User: Here is a thioesterase from Flavobacteriaceae, the target: MQIFKKEIKVVQDDLDQLNHVNNVRYVQWIQDIAEAHWLKNASQNILDNYYWVLVKHTINYKGQAFLGDTVLIKTFVESSKGVSSIRKVEMHNQNSEKLIITSETKWCLIDKKNNRPTRITSEIAEMFN

And the starting minibinder: GATLQSLTIEMVAYDAPDGTTFTLVDRVTVGADDRPEPVTVDFREVILSSGDTKPEKSAAIIDAARRRLSGLDPRVREQVLEIRRLALRAVLQ

Predicted complex (target, then binder):
Amino acid sequence: MQIFKKEIKVVQDDLDQLNHVNNVRYVQWIQDIAEAHWLKNASQNILDNYYWVLVKHTINYKGQAFLGDTVLIKTFVESSKGVSSIRKVEMHNQNSEKLIITSETKWCLIDKKNNRPTRITSEIAEMFN
Amino acid sequence: GATLQSLTIEMVAYDAPDGTTFTLVDRVTVGADDRPEPVTVDFREVILSSGDTKPEKSAAIIDAARRRLSGLDPRVREQVLEIRRLALRAVLQ
Repeated sequence: MQIFKKEIKVVQDDLDQLNHVNNVRYVQWIQDIAEAHWLKNASQNILDNYYWVLVKHTINYKGQAFLGDTVLIKTFVESSKGVSSIRKVEMHNQNSEKLIITSETKWCLIDKKNNRPTRITSEIAEMFN
Repeated sequence: GATLQSLTIEMVAYDAPDGTTFTLVDRVTVGADDRPEPVTVDFREVILSSGDTKPEKSAAIIDAARRRLSGLDPRVREQVLEIRRLALRAVLQ
């Protein structure tokens, strides 16, 4: 299982009025790391022919991050079956070492030629191994 | 105020690997620390009960959804609605 990681330093624009990272911002970061992981692994031919749409999003808020904290984001594709894949994301506050969020997202593979769901090929499934 | 604890947004039912049948679900389930049970809203039902003949206007849909989420702390409700907007447009390309 290929684990993809990013670090984000919390800045003022990330905060809500209660001075911790906005709960909406974490969702933005979940989508961002999923896209970065896809773009890291997908060939241009794959990108020319396929894209993913989100069909289910689950997030659990376990902790918080504050201005100047560093958030370590980890993601991997847990499984691929049929037309969809399951992605896991975890975020840890690197300063406190505490878990901030866990997330599971379900993505459907779409054929760019007809804009319809299409079966995940072994090539696509294996690029996240 | 109350704190958002968990959120599930289910947008399209995935029926089977060999079937490409999509069923629009558009359902949100919200856990917050000021409530003992999660709150579930099916937006398809909300859209049909709003009385709008052309529900493409997001403001009318958002207002109807706000009424269905009325038991939630207002800050939690607004976070849920904003997260739903992000999820509905999420693509990896």

How does the binder sit?

Reply: Its first strand pairs with a target strand, with backbone hydrogen bonds from binder Q5, L7, I9 and M11 to target Y61, I59, H57 and V55. Its third helix rests Q79, E82, I83 and L86 against the target helix bearing V24 and V27. In its tail, A90 and L92 bond to the backbone of target L54 and W52, and L92 nestles among target A34, E35, W38 and W107. All structures and binding outcomes here are computed, not measured.

User: Binder D15 has no steady target contact, and E82 touches target V24. Is D15E+E82Q likely to strengthen binding?

Reply: No, probably neutral. E15 stays uninvolved and Q82 still touches V24, suggesting that this contact needs no charge. The start remains the running best.

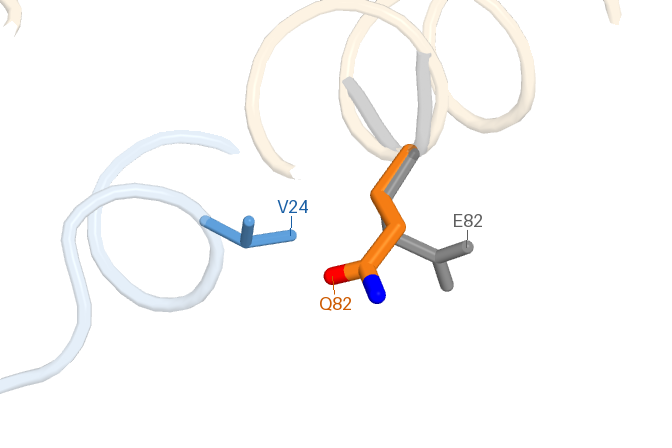
E82Q beside target V24, with the old side chain gray, the new one orange and target residues blue. Dashes in these pictures mark polar contacts in a single prediction; only those that persist from model to model count as bonds in the text.

User: Neither Y14, in the binder's first strand, nor P55, in its second helix, steadily touches the target. How does Y14F+P55A alter the interaction?

Reply: It is predicted to be enhanced, making this the running best. Neither new residue makes steady contact, though binder T8 now meets target K56. Alanine may suit the helix better than proline, but the contacts leave the gain largely unexplained.

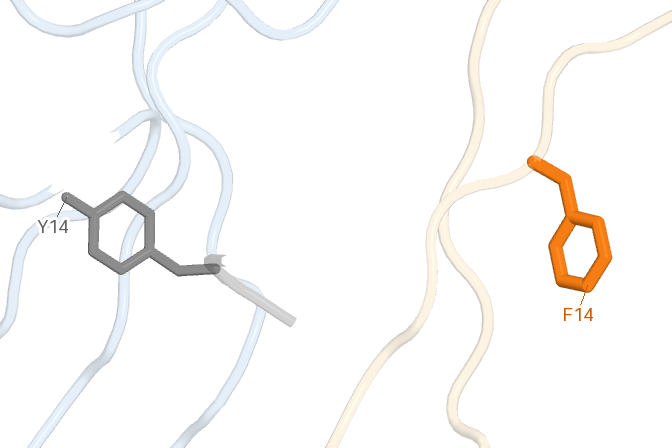
Y14F, with the old binder overlaid on the new pose and no target residue near enough to draw.

User: Binder L86 touches target V27 and hydrogen-bonds through backbone with Q31. The terminal Q93 grazes target E35, W38, L39 and Y51. What does L86K+Q93M do to binding?

Reply: Neutral, by prediction, so neither edit is kept. K86 loses steady contact while M93 settles against target Y51. Either the changes offset each other or neither matters much.

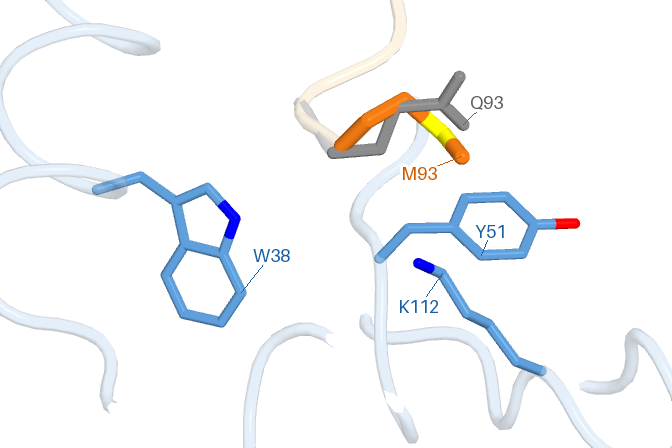
Q93M with target W38, Y51 and K112.

User: Binder Q5 pairs with the backbone of target Y61, and V91 leans on target Y51. Is Q5E+V91K likely to help?

Reply: No, it probably changes little, and the running best stands. Both contacts survive, and binder Q93 gains a backbone hydrogen bond with target E35. Lysine's carbon chain may stand in for valine against the ring.

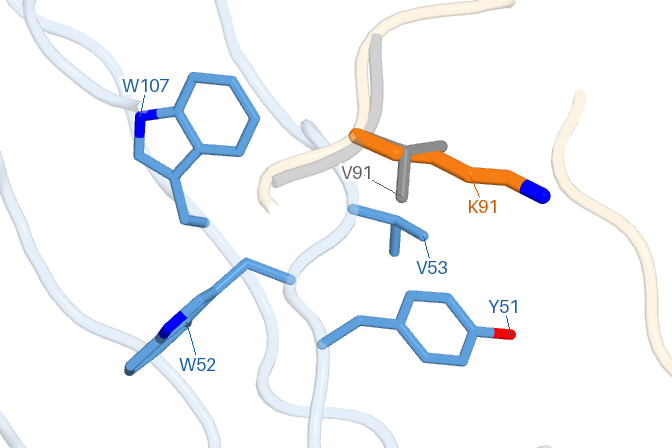
V91K with target Y51, W52, V53 and W107.

User: Binder T21, in the second strand, hydrogen-bonds to the backbone of target N115. With Q5 still paired to Y61, how does Q5R+T21S alter the interaction?

Reply: The predicted interaction is enhanced, and both edits join the running best. R5 keeps the backbone pairing, while S21 loses its bond and only brushes target R116. These contacts don't explain the gain, and neither edit can be credited alone.

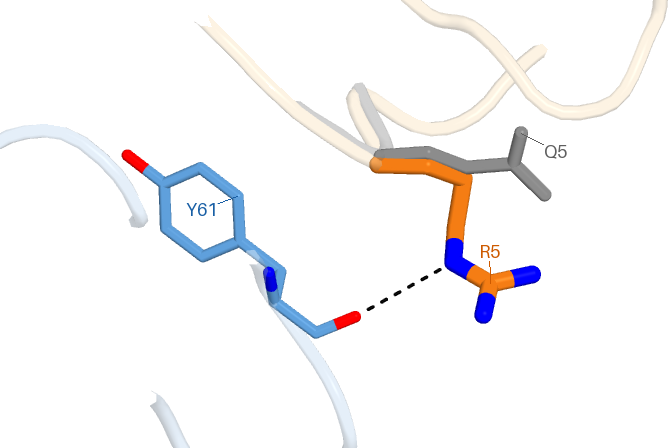
Q5R beside target Y61.

User: Binder A90 sits against target Q31, L54 and W107, while Q93 skims the area around W38 and Y51. What's the effect of A90W+Q93N?

Reply: Negative, as modelled, so it is dropped. W90 keeps alanine's contacts and reaches target V27, N93 remains peripheral, and binder V12 and F14 meet target V55. However, binder L86 loses V27 and Q31, so the bulky ring may be crowding the helix.

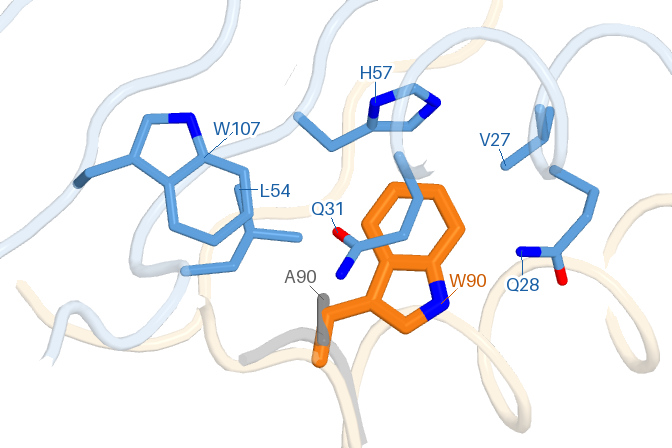
A90W among target V27, Q28, Q31, L54, H57 and W107.

User: Binder T8 touches target K56 and hydrogen-bonds to T58, and I83 covers target V24 and V27. Is T8N+I83K likely to strengthen binding?

Reply: No, it probably weakens it greatly, and is discarded. N8 keeps only T58, and K83 has no steady contact. Binder L86 loses its bond with target Q31, though Q79 regains one with target N23. A charge facing nonpolar valines is the likely problem, but N8 may contribute.

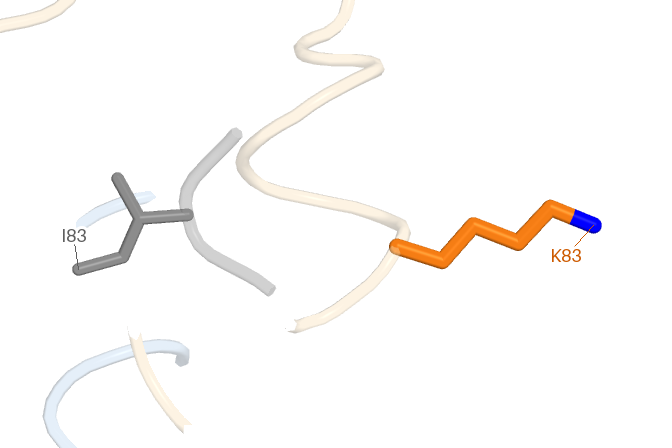
I83K, with the old binder overlaid on the new pose and no target residue near enough to draw.

User: Binder E10 lies against target K56, and E82 against target V24. How does E10D+E82Y alter the interaction?

Reply: It is expected to stay about the same, leaving the running best in place. D10 adds a salt bridge with K56, and Y82 still touches V24. Competition from water may limit what that bridge is worth.

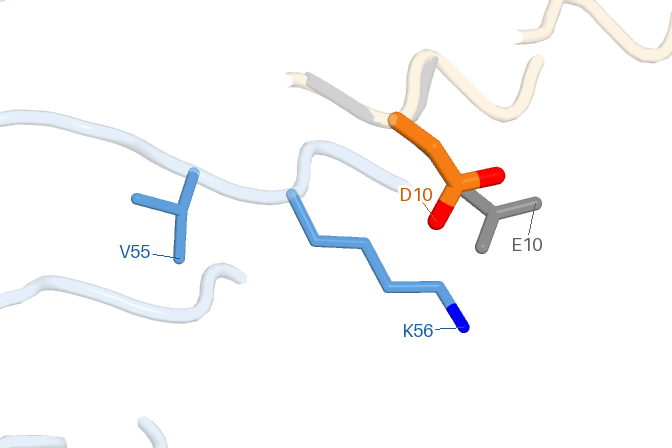
E10D beside target V55 and K56.

User: Binder R5 pairs with target Y61, and Q79 rests on target V24. What's the effect of R5S+Q79M?

Reply: Negative in the prediction, so neither is kept. Both contacts persist, leaving the cause unclear. Methionine does lack the amide that lets Q79 bond with target N23 in some models.

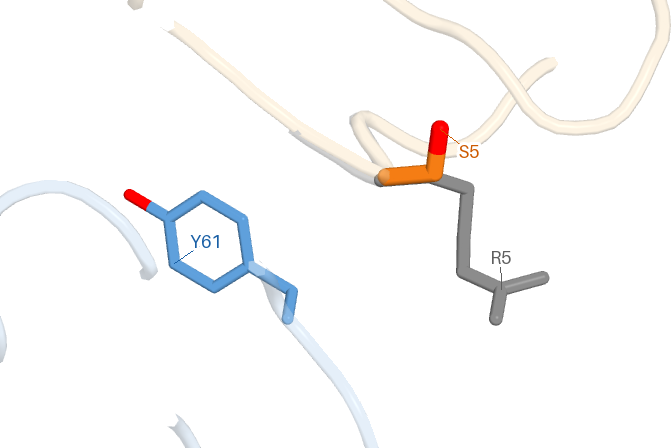
R5S beside target Y61.

User: Binder L7 pairs with the backbone of target I59, and R75, in the third helix, grazes target Q17 and L18. Is L7I+R75K likely to improve binding?

Reply: No, a large loss is predicted, and the running best holds. I7 keeps the pairing and adds contact with I59, while K75 only brushes L18. Such small contact changes don't account for the drop.

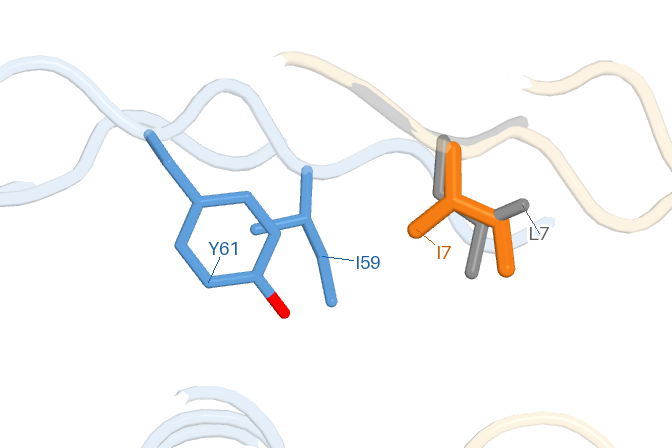
L7I beside target I59 and Y61.

User: Binder L4 leans on target Y61, and R75 is still at the fringe near Q17 and L18. How does L4K+R75N alter the interaction?

Reply: It is sharply diminished in the model, so the variant is set aside. K4 moves to target K62 and N75 has no steady contact, although binder Q79 bonds with target N23. Trading a nonpolar contact for neighboring positive charges plausibly hurts, but the edits aren't separated.

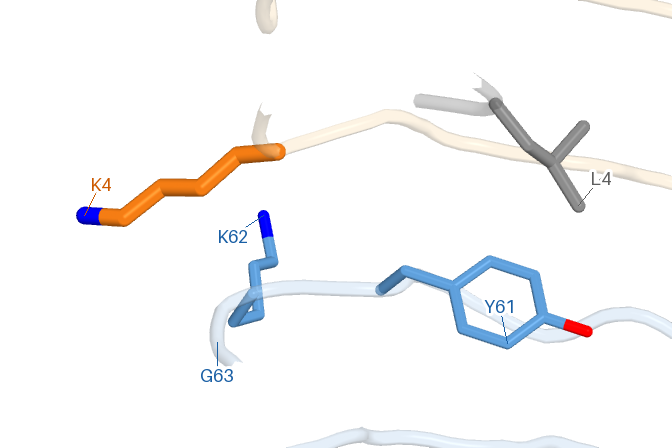
L4K near target Y61, K62 and G63, with the old binder overlaid on the new pose.

User: Take the same R75, along with I83 on target V24 and V27. What's the effect of R75K+I83F?

Reply: Neutral, as computed, and neither is adopted. K75 forms a salt bridge with target D16, and F83 touches target V27, H57 and I59. Binder T8 leans on target T58, while L86 loses its Q31 bond. Position 83 apparently accepts another hydrophobe, and R75K isn't always accompanied by a loss.

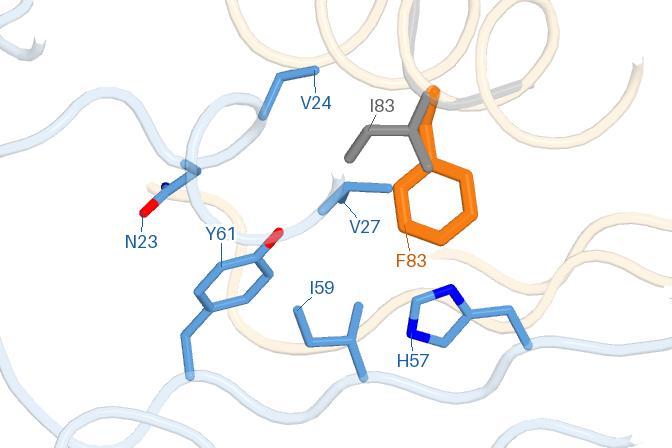
I83F among target N23, V24, V27, H57, I59 and Y61.

User: Binder P17, in a loop, has no steady contact, and V91 touches target Y51. Is P17E+V91R likely to strengthen binding?

Reply: No, it probably weakens it, so the running best stays. E17 remains uninvolved, and R91 touches target Y51 and V53. Since lysine at 91 was tolerated, losing proline's rigidity may be the cost, though arginine isn't cleared.

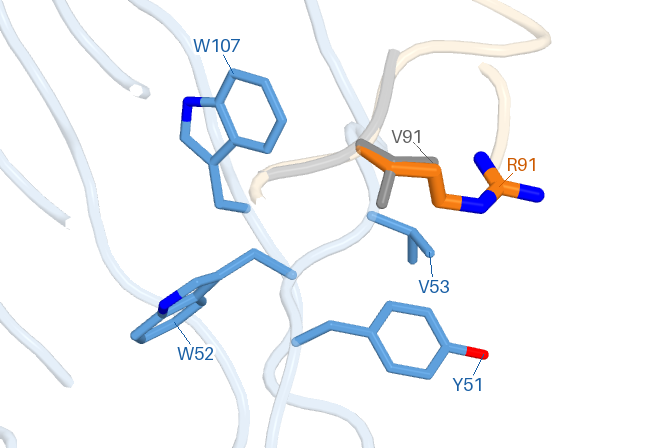
V91R with target Y51, W52, V53 and W107.

User: Binder E10 touches target K56, and Q93 only skims the target around W38 and Y51. How does E10D+Q93L alter the interaction?

Reply: The prediction leaves it essentially unaltered, and nothing carries forward. D10 again bridges to K56. L93 meets target Y51 as binder V91 lets go, perhaps merely swapping one contact for another.

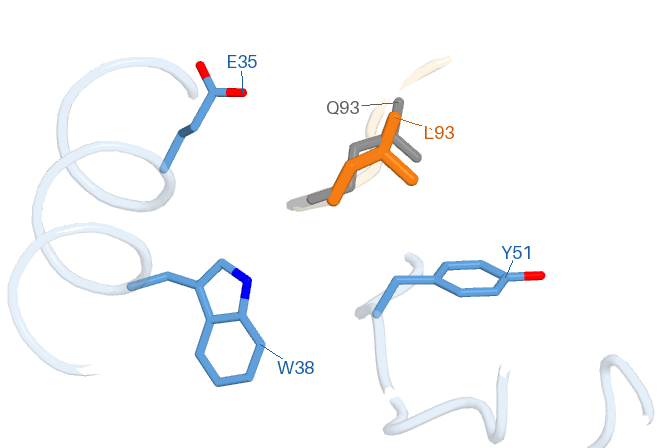
Q93L with target E35, W38 and Y51.

User: Binder L4 touches target Y61. L92 fills the pocket of target A34, E35, W38, W52 and W107, and pairs with W52's backbone. What's the effect of L4W+L92R?

Reply: Strongly negative, by prediction, so it is dropped. W4 keeps Y61 and adds target N23, but R92 merely grazes Y51 and W52. Binder A90 loses its backbone bond, V91 leaves Y51 and T8 leaves K56, despite new contacts from binder L7 and Q93. Most likely the largely nonpolar pocket rejects arginine, loosening the tail.

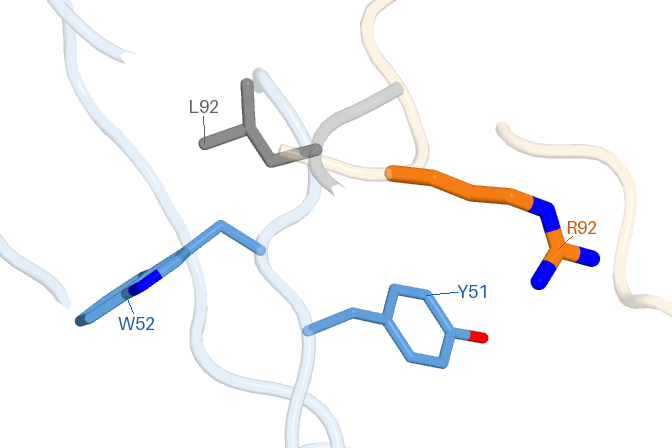
L92R near target Y51 and W52, with the old binder overlaid on the new pose.

User: Binder L7 pairs with target I59, and Q79 touches target V24. Is L7I+Q79M likely to help?

Reply: No, it probably weakens binding, and isn't kept. Both contacts remain, while binder S6 meets target N60 and R75 bonds with target Q17, so the contacts offer no explanation. Each edit also appeared in an earlier losing variant, making both suspect.

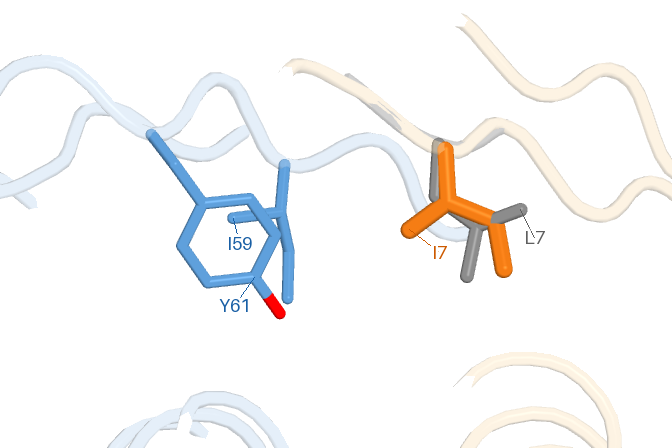
L7I with target I59 and Y61.

User: Which design is best overall?

Reply: The one carrying Q5R+Y14F+T21S+P55A, predicted to bind far better than the start, with a confidently modelled interface that includes a salt bridge from binder D15 to target R116.

Its sequence: GATLRSLTIEMVAFDAPDGTSFTLVDRVTVGADDRPEPVTVDFREVILSSGDTKAEKSAAIIDAARRRLSGLDPRVREQVLEIRRLALRAVLQ

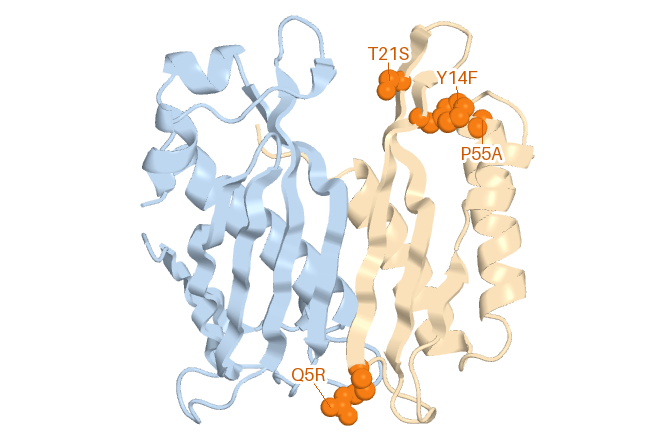
The final complex, with the target pale blue, the binder pale orange and the changed side chains as orange spheres.

User: What does this target want from a binder?

Reply: The predictions favor backbone pairing along target V55 to Y61, through binder positions 5, 7, 9 and 11, plus nonpolar anchors: leucine at 92 in the tryptophan-lined pocket, isoleucine or phenylalanine at 83 by V27, and probably leucine at 4 on Y61. They also favor keeping a small residue at 90, leucine at 7 and glutamine at 79. Positions 10, 82 and 93 look permissive.

Retain R5, F14, S21 and A55, whose predicted benefit seems indirect. Avoid positive charges at 4, 83 and 92 and bulk at 90, and don't assume an extra contact helps. Because the edits came in pairs, each single-position preference remains an inference.